Interviewer: The target is a HEAT repeat domain-containing protein from Clostridiaceae: MAKERSPQSDLNKNLESMLSNAKLRHFVRWFTDGQDESKWEQLSNNYFNNISLDKARELYLEKKDVQDAILYVTKFQKDLNLVKIYNSMMKKAMEGDTNAANWIIKFSESDFFDDKEDKLKKLTSRLKLNFEDNDNE

The starting binder is a nanobody: QVQLVESGGGLVQPGGSLRLSCAASGSIISDFDVGWYRQAPGEQRESVASMSTNGKTDYADSVKGRFTISRDNAKNTVALQMNSLKPEDTAVYYCHADKNEFWDFDHYWGQGTQVTVSS

Computed backbone of the complex, before any changes:
């Protein structure tokens, strides 16, 4: 079998070492993936003994290991999120939105594209395989 | 497709012991966080014991010192040793496996095994 790189494998190992209880990764995932409250009840039933969302926030957000994990995951997703923002602003700019066009011009002046590691090109290449068209046709 | 089958439940007197076993098929459980949950009639399911892929364990306060979770990766099994059983431990016990992946995850539940602690 051809060897595949797995950024998720490195992420999983790092989170396992950070968190005092492995099930806390499900709270970290929920938190960093938009905090969709409609999904909390099932998540809590599966992993958190049906505690309420308010109770979970009280219990887990004060924990240093959870805070560190949230920050770690957020940093891990940073470049992908910037690519998503870039693509959204480009779409608006092509539709004539001058604020979006100005944003694109200013972003192009940043060092994001000048990084020796071409992070945007790598992420764009991966993203085109999983890209969802917001026009939904 | 992972399947989990529990065994070892039964009727036992207070102060007695039982050993629950969970046989996994369809995948190797060494990549999973494993655990035992229980549900008494009229109550919500609660976590009893868990073990991460790196061996870290966690126990409910009500069972600490009495219950021990273990796994045997070679036999692809998970066990729960239950000592000093009390009537309040009466419940259906479920085996749970949660794949250790952050972005996509699979989790699986067994069908459950009844444990009854009664004189």
């Amino acid at each position: 079998m051809a060897k595949e790189r797995s950024p998720q494998s490195d992420l999983n190992k790092n989170l396992e070492s950070m968190l005092s209880n492995a099930k806390l990764r499900h709270f970290v995932r929920w938190f960093t993936d938009g905090q969709d409250e409609s999904k909390w009840e099932q998540l809590s039933n599966n992993y958190f003994n049906n505690i309420s969302l308010d109770k979970a926030r009280e219990l887990y957000l004060e924990k240093k290991d959870v805070q560190d994990a949230i920050l770690y995951v957020t940093k891990f997703q940073k470049d992908l999120n910037l690519v998503k923002i870039y693509n959204s602003m480009m779409k608006k700019a092509m539709e004539g939105d001058t604020n979006a066009a100005n944003w694109i011009i200013k972003f192009s002046e940043s060092d994001f594209f000048d990084d020796k590691e071409d992070k945007l090109k790598k992420l764009t290449s991966r993203l085109k395989l999983n890209f969802e068209d917001n026009d939904n046709e | 497709q992972v399947q989990l089958v529990e065994s070892g439940g039964g009727l036992v007197q207070p102060g007695g012991s039982l050993r629950l076993s969970c046989a996994a098929s369809g995948s190797i459980i060494s990549d999973f966080d494993v655990g035992w949950y229980r549900q008494a009639p009229g109550e919500q399911r609660e976590s009893v014991a868990s073990m991460s892929t790196n061996g870290k364990t966690d126990y409910a306060d009500s069972v600490k010192g009495r219950f021990t979770i273990s796994r045997d990766n070679a036999k692809n099994t998970v066990a729960l040793q239950m000592n000093s059983l009390k009537p309040e431990d009466t419940a259906v016990y479920y085996c749970h496996a949660d794949k250790n992946e952050f972005w996509d995850f699979d989790h699986y539940w067994g069908q459950g095994t009844q444990v009854t602690v009664s004189s």

Numbering runs sequentially along each chain, without an antibody scheme. Where do they meet?

Designer: On a mostly helical site. The nanobody's CDR2 lies by target E16 and N21, its framework follows target N45 to N50, and CDR3 reaches a hydrophobic patch around target L11, L15 and V73. All structures and binding changes here are computed, not measured.

Interviewer: What does the nanobody variant S52T/T53S/D98S do?

Designer: It is expected to hurt. The model cannot place it reliably. In the parent sequence, CDR2's T53 hydrogen-bonds to target E16, and CDR3's D98 forms a salt bridge with target R25. Serine cannot supply that charge, though any of the replacements could be responsible.

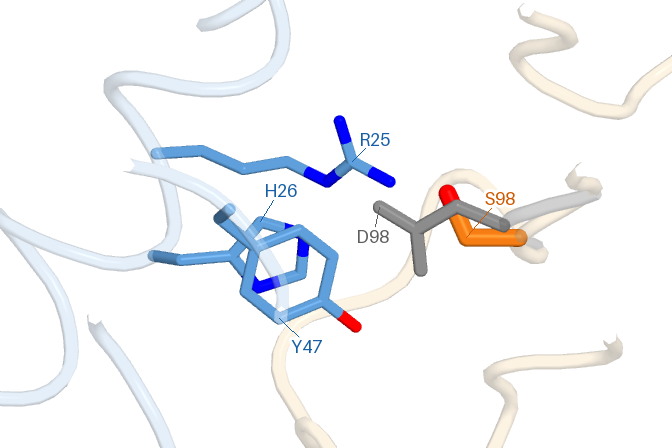
D98S laid onto the earlier pose near target R25, H26 and Y47, with the old side chain gray, the new orange and target residues blue. Throughout, dashed lines are the polar contacts of just the one model drawn; some don't hold up in repeat predictions, and the text doesn't count them.

Interviewer: And S52A/D104G?

Designer: This pair is expected to help, and becomes the parent sequence. Alanine grazes target E16 and A22 as serine did, while neighboring T53 gains a backbone hydrogen bond to E16. In CDR3, glycine brushes target R29, replacing an aspartate with no steady partner. Neither replacement can be credited separately.

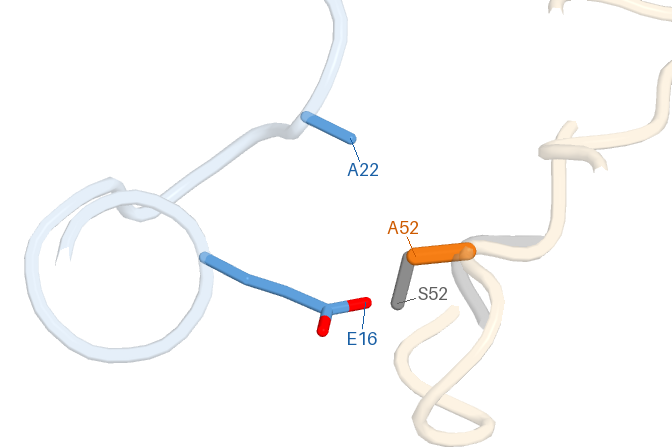
S52A beside target E16 and A22.

Interviewer: What about H107D, late in CDR3?

Designer: That is expected to hurt. The histidine rests against target N46 and hydrogen-bonds to Y47; with aspartate, the pose becomes uncertain. Losing the ring or adding charge may be the cost in this background.

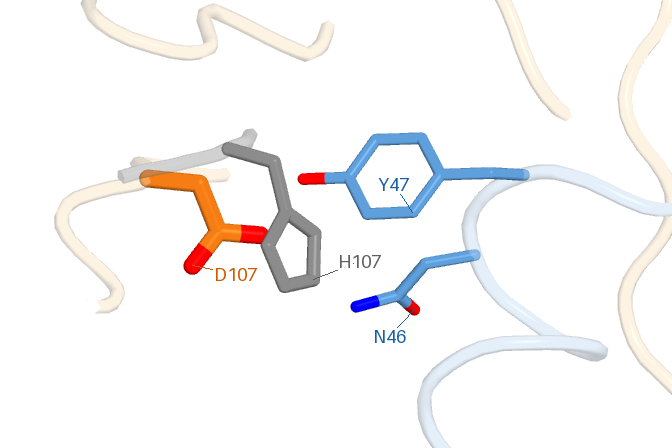
H107D near target N46 and Y47.

Interviewer: How does G104K fare?

Designer: It is expected to make little difference, so glycine stays. Lysine only skims target R29, as glycine does. Framework R45 gains a backbone hydrogen bond to target N50, without evident benefit.

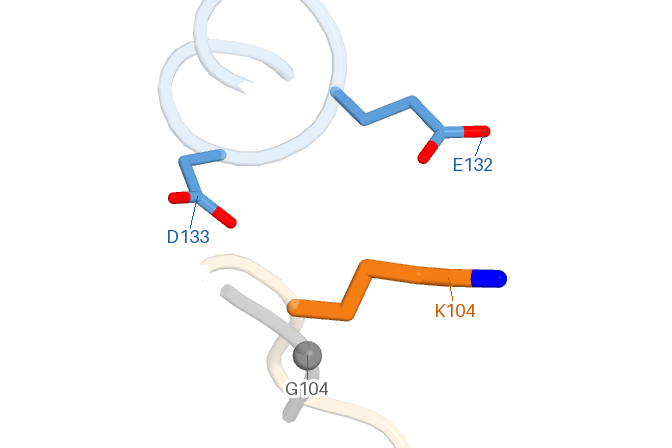
G104K with target E132 and D133.

Interviewer: And N54L, in CDR2?

Designer: Expect it to hurt badly. The asparagine lies against target E16 and bonds to it through the backbone, whereas the leucine variant has no dependable placement. Leucine may suit this polar spot poorly or disturb the turn.

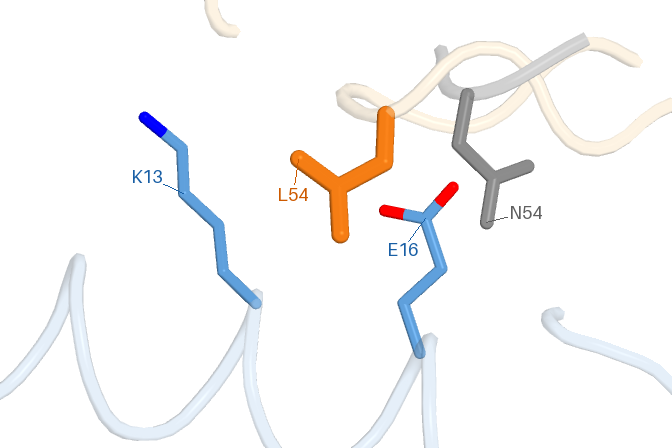
N54L near target K13 and E16.

Interviewer: What happens with D33V/H107D?

Designer: Together they are expected to help, and both carry forward. In CDR1, the nanobody's D33 pairs with target R25 but sits near the like-charged E16. Valine gives up that salt bridge, removes the repulsion and settles against target A22, while binder A52 and T53 close onto E16. Binder D107 retains a hydrogen bond to target Y47, though D98 loses touch with that tyrosine. Since H107D alone is unfavorable, D33V appears to drive the gain.

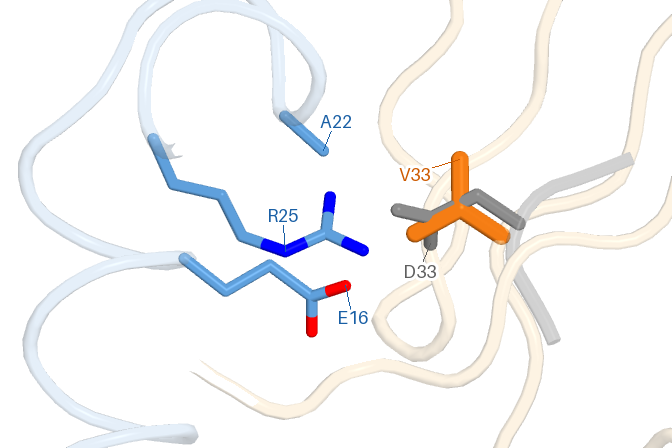
D33V among target E16, A22 and R25.

Interviewer: What of W103L/G104Y/D107F, all in CDR3?

Designer: They are expected to hurt severely, and no trustworthy pose emerges. Leucine offers less surface than the tryptophan lying against target L11 and Q77, phenylalanine cannot make aspartate's hydrogen bond to target Y47, and tyrosine adds bulk near target R29. Their effects cannot be separated.

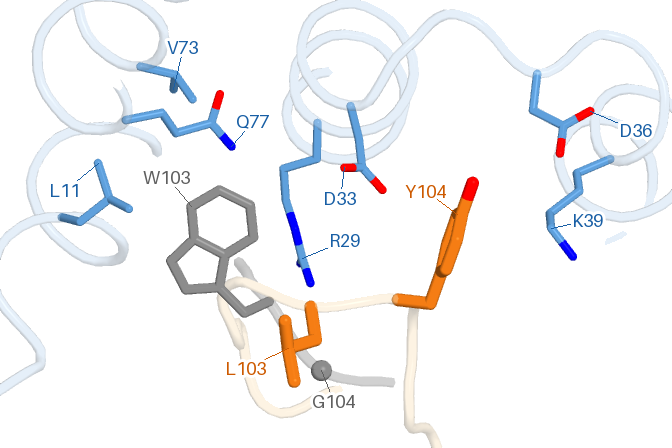
W103L and G104Y near target L11, R29, V73 and Q77.

Interviewer: And I28D/E101R/F105G?

Designer: This combination is expected to help, making a new parent sequence. CDR1 position 28 has no steady contact either way. In CDR3, position 101 trades a backbone hydrogen bond to target R25 for contact with Q8, and glycine surrenders phenylalanine's contacts with target R29, L43 and Y47. Binder W103 gains a backbone hydrogen bond to target Q8 and contact with F76. The loop may seat better, but no single replacement is isolated.

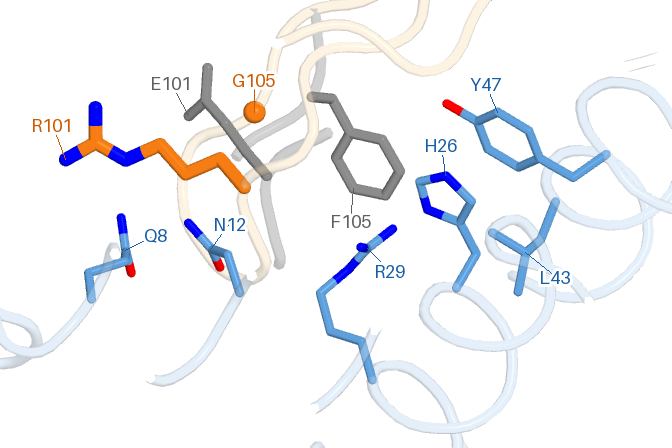
E101R and F105G with target Q8, R29, L43 and Y47.

Interviewer: How about F102H?

Designer: It is expected to hurt a great deal. This CDR3 phenylalanine nestles among target L11, L15, V28 and V73, flanked by R25 and R29. With histidine, the model finds no convincing arrangement, probably because a smaller, polar ring suits that greasy pocket poorly.

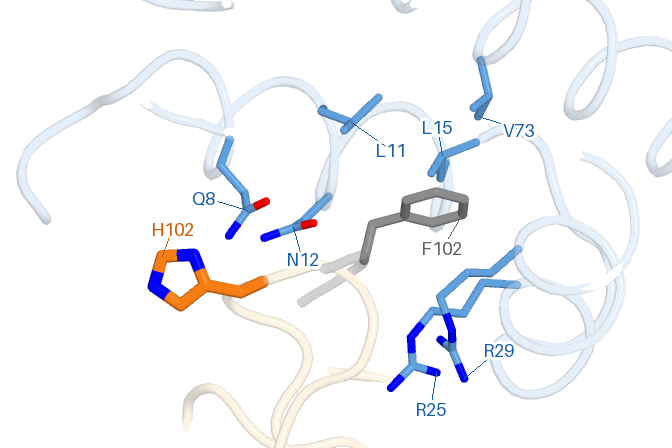
F102H laid onto the earlier pose among target L11, L15, R29 and V73.

Interviewer: And N54K/D58L, in CDR2?

Designer: That pair is expected to hurt sharply, leaving the placement unresolved. Leucine cannot reproduce aspartate's hydrogen bond to target N21. Lysine might seem a natural partner for target E16, but it replaces an asparagine already nestled there. Either could be at fault.

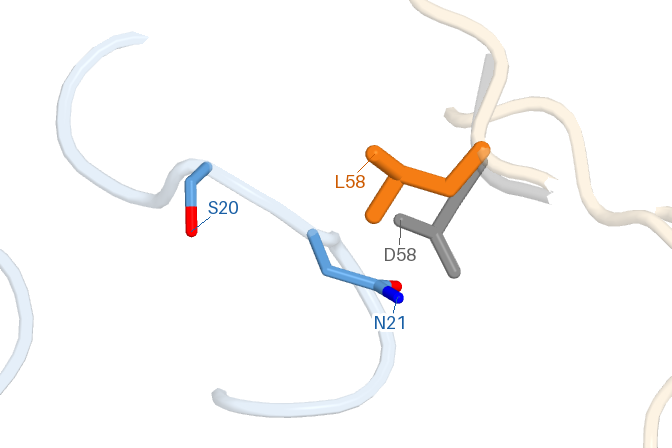
D58L laid onto the earlier pose by target S20 and N21.

Interviewer: What does A52R do?

Designer: It is expected to hurt greatly. Alanine fits closely against target E16, and the arginine variant cannot be positioned with confidence. Despite its complementary charge, arginine probably lacks room.

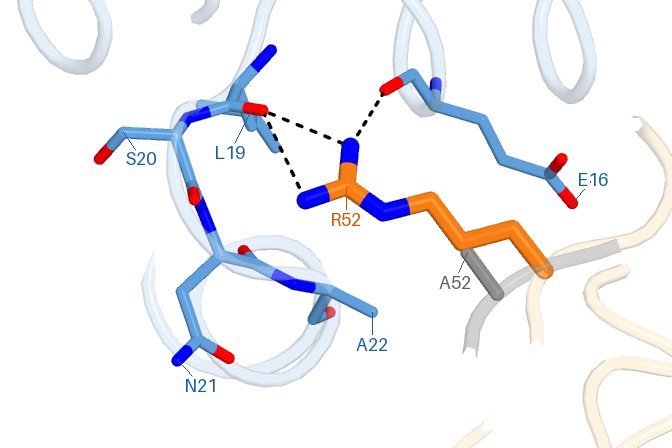
A52R near target E16, L19 and A22.

Interviewer: And H96N, at the base of CDR3?

Designer: Expect that to hurt considerably. Both side chains make only glancing contact with target Y47. However, framework Y37 and R45 lose their hydrogen bonds to the backbone of target N46 and N45, with Y37 now leaning on Y47. Histidine may support the neighboring framework contacts indirectly.

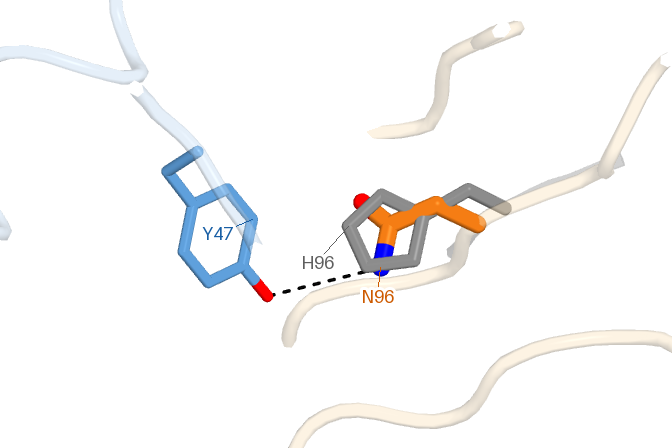
H96N beside target Y47.

Interviewer: What about T53R/H96M?

Designer: These are expected to hurt heavily, with no reliable complex predicted. Threonine holds target E16 through backbone and side-chain hydrogen bonds, a geometry that long arginine may not match. Methionine also replaces the histidine near target Y47, so the blame is unclear.

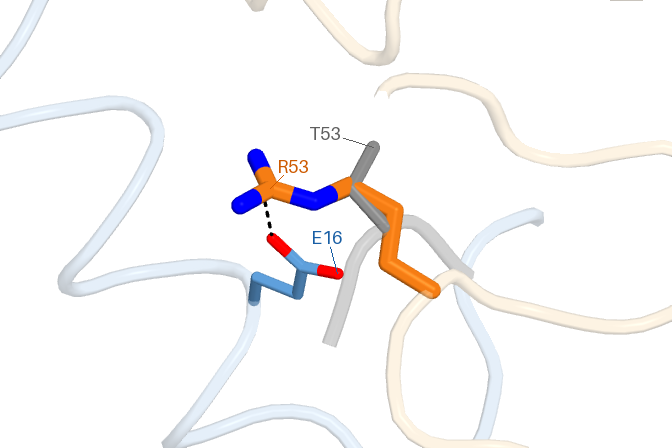
T53R beside target E16.

Interviewer: And D31K, in CDR1?

Designer: The charge reversal is expected to hurt. Neither residue touches the target steadily. Framework Q44 gains a hydrogen bond to target N50, while R45 loses its bond to target N45, but these distant shifts offer no clear explanation.

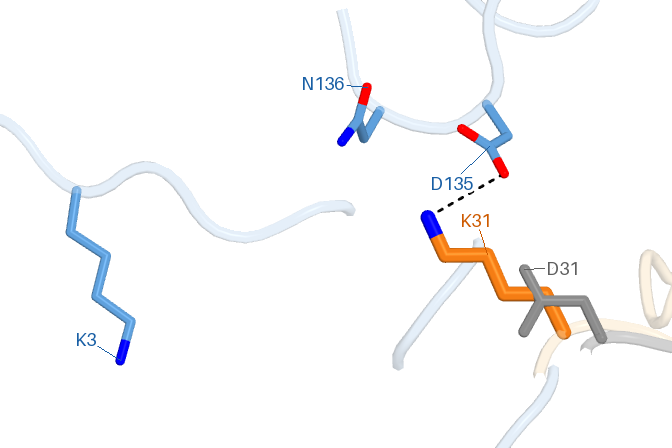
D31K with target K3, D135 and N136.

Interviewer: How does K99L, in CDR3, turn out?

Designer: It is expected to help and joins the parent sequence. Leucine keeps lysine's backbone hydrogen bond to target R25, so contacts do not explain the gain. Removing a positive charge near that arginine might contribute.

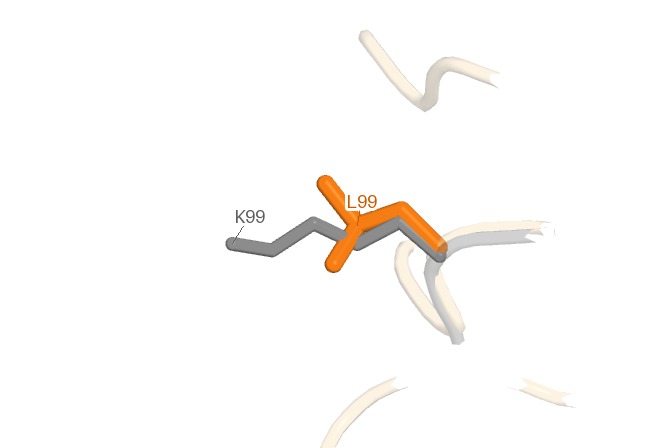
K99L, with no target residue close enough to be drawn.

Interviewer: And N54H/R101V?

Designer: They are expected to hurt substantially, and the pose is uncertain. Histidine replaces the asparagine against target E16, and valine an arginine now only brushing target Q8 and N12. Every variant altering binder N54 fares badly, which casts suspicion there without clearing valine.

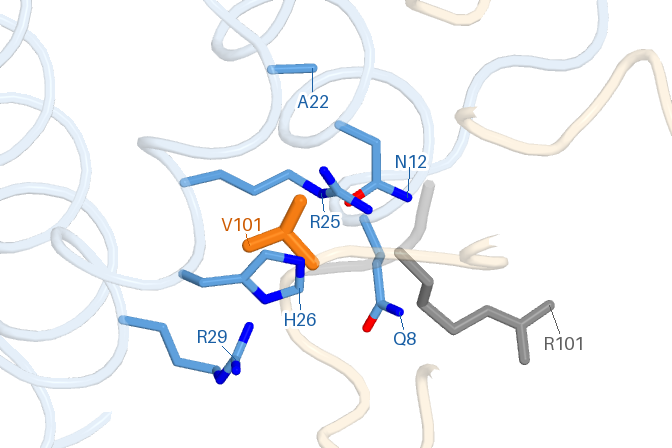
R101V laid onto the earlier pose near target Q8, N12 and R25.

Interviewer: Which design comes out best overall?

Designer: The one carrying I28D/D33V/S52A/K99L/E101R/D104G/F105G/H107D. Its interface is confidently modelled, and it is predicted to bind far better than the start: QVQLVESGGGLVQPGGSLRLSCAASGSDISDFVVGWYRQAPGEQRESVASMATNGKTDYADSVKGRFTISRDNAKNTVALQMNSLKPEDTAVYYCHADLNRFWGGDDYWGQGTQVTVSS

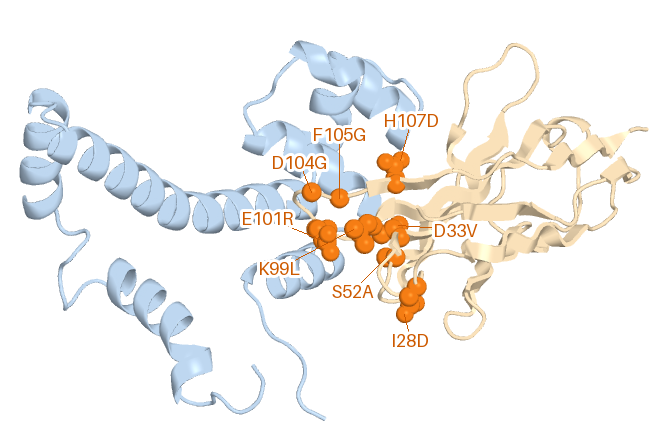
The final complex, target pale blue and binder pale orange, with side chains that differ from the start as orange spheres.

Interviewer: So what does this target want from a binder?

Designer: The predictions favor large hydrophobic rings at binder positions 102 and 103: phenylalanine among target L11, L15 and V28, and tryptophan against L11, V73 and F76. Around target E16 and A22, they favor compact residues: binder V33, A52, T53 and N54.

Polar contacts complete the modelled interface. Binder D58 meets target N21, D98 pairs with target R25, and D107 bonds to target Y47. Framework Y37 and R45 hold the target's backbone, apparently supported by binder H96. Leucine is preferred to lysine at binder position 99.

The predictions argue against a polar ring at 102, an acid at 33, lysine at 31, replacing N54 or H96, and crowding CDR2 with long basic side chains simply because target E16 is acidic.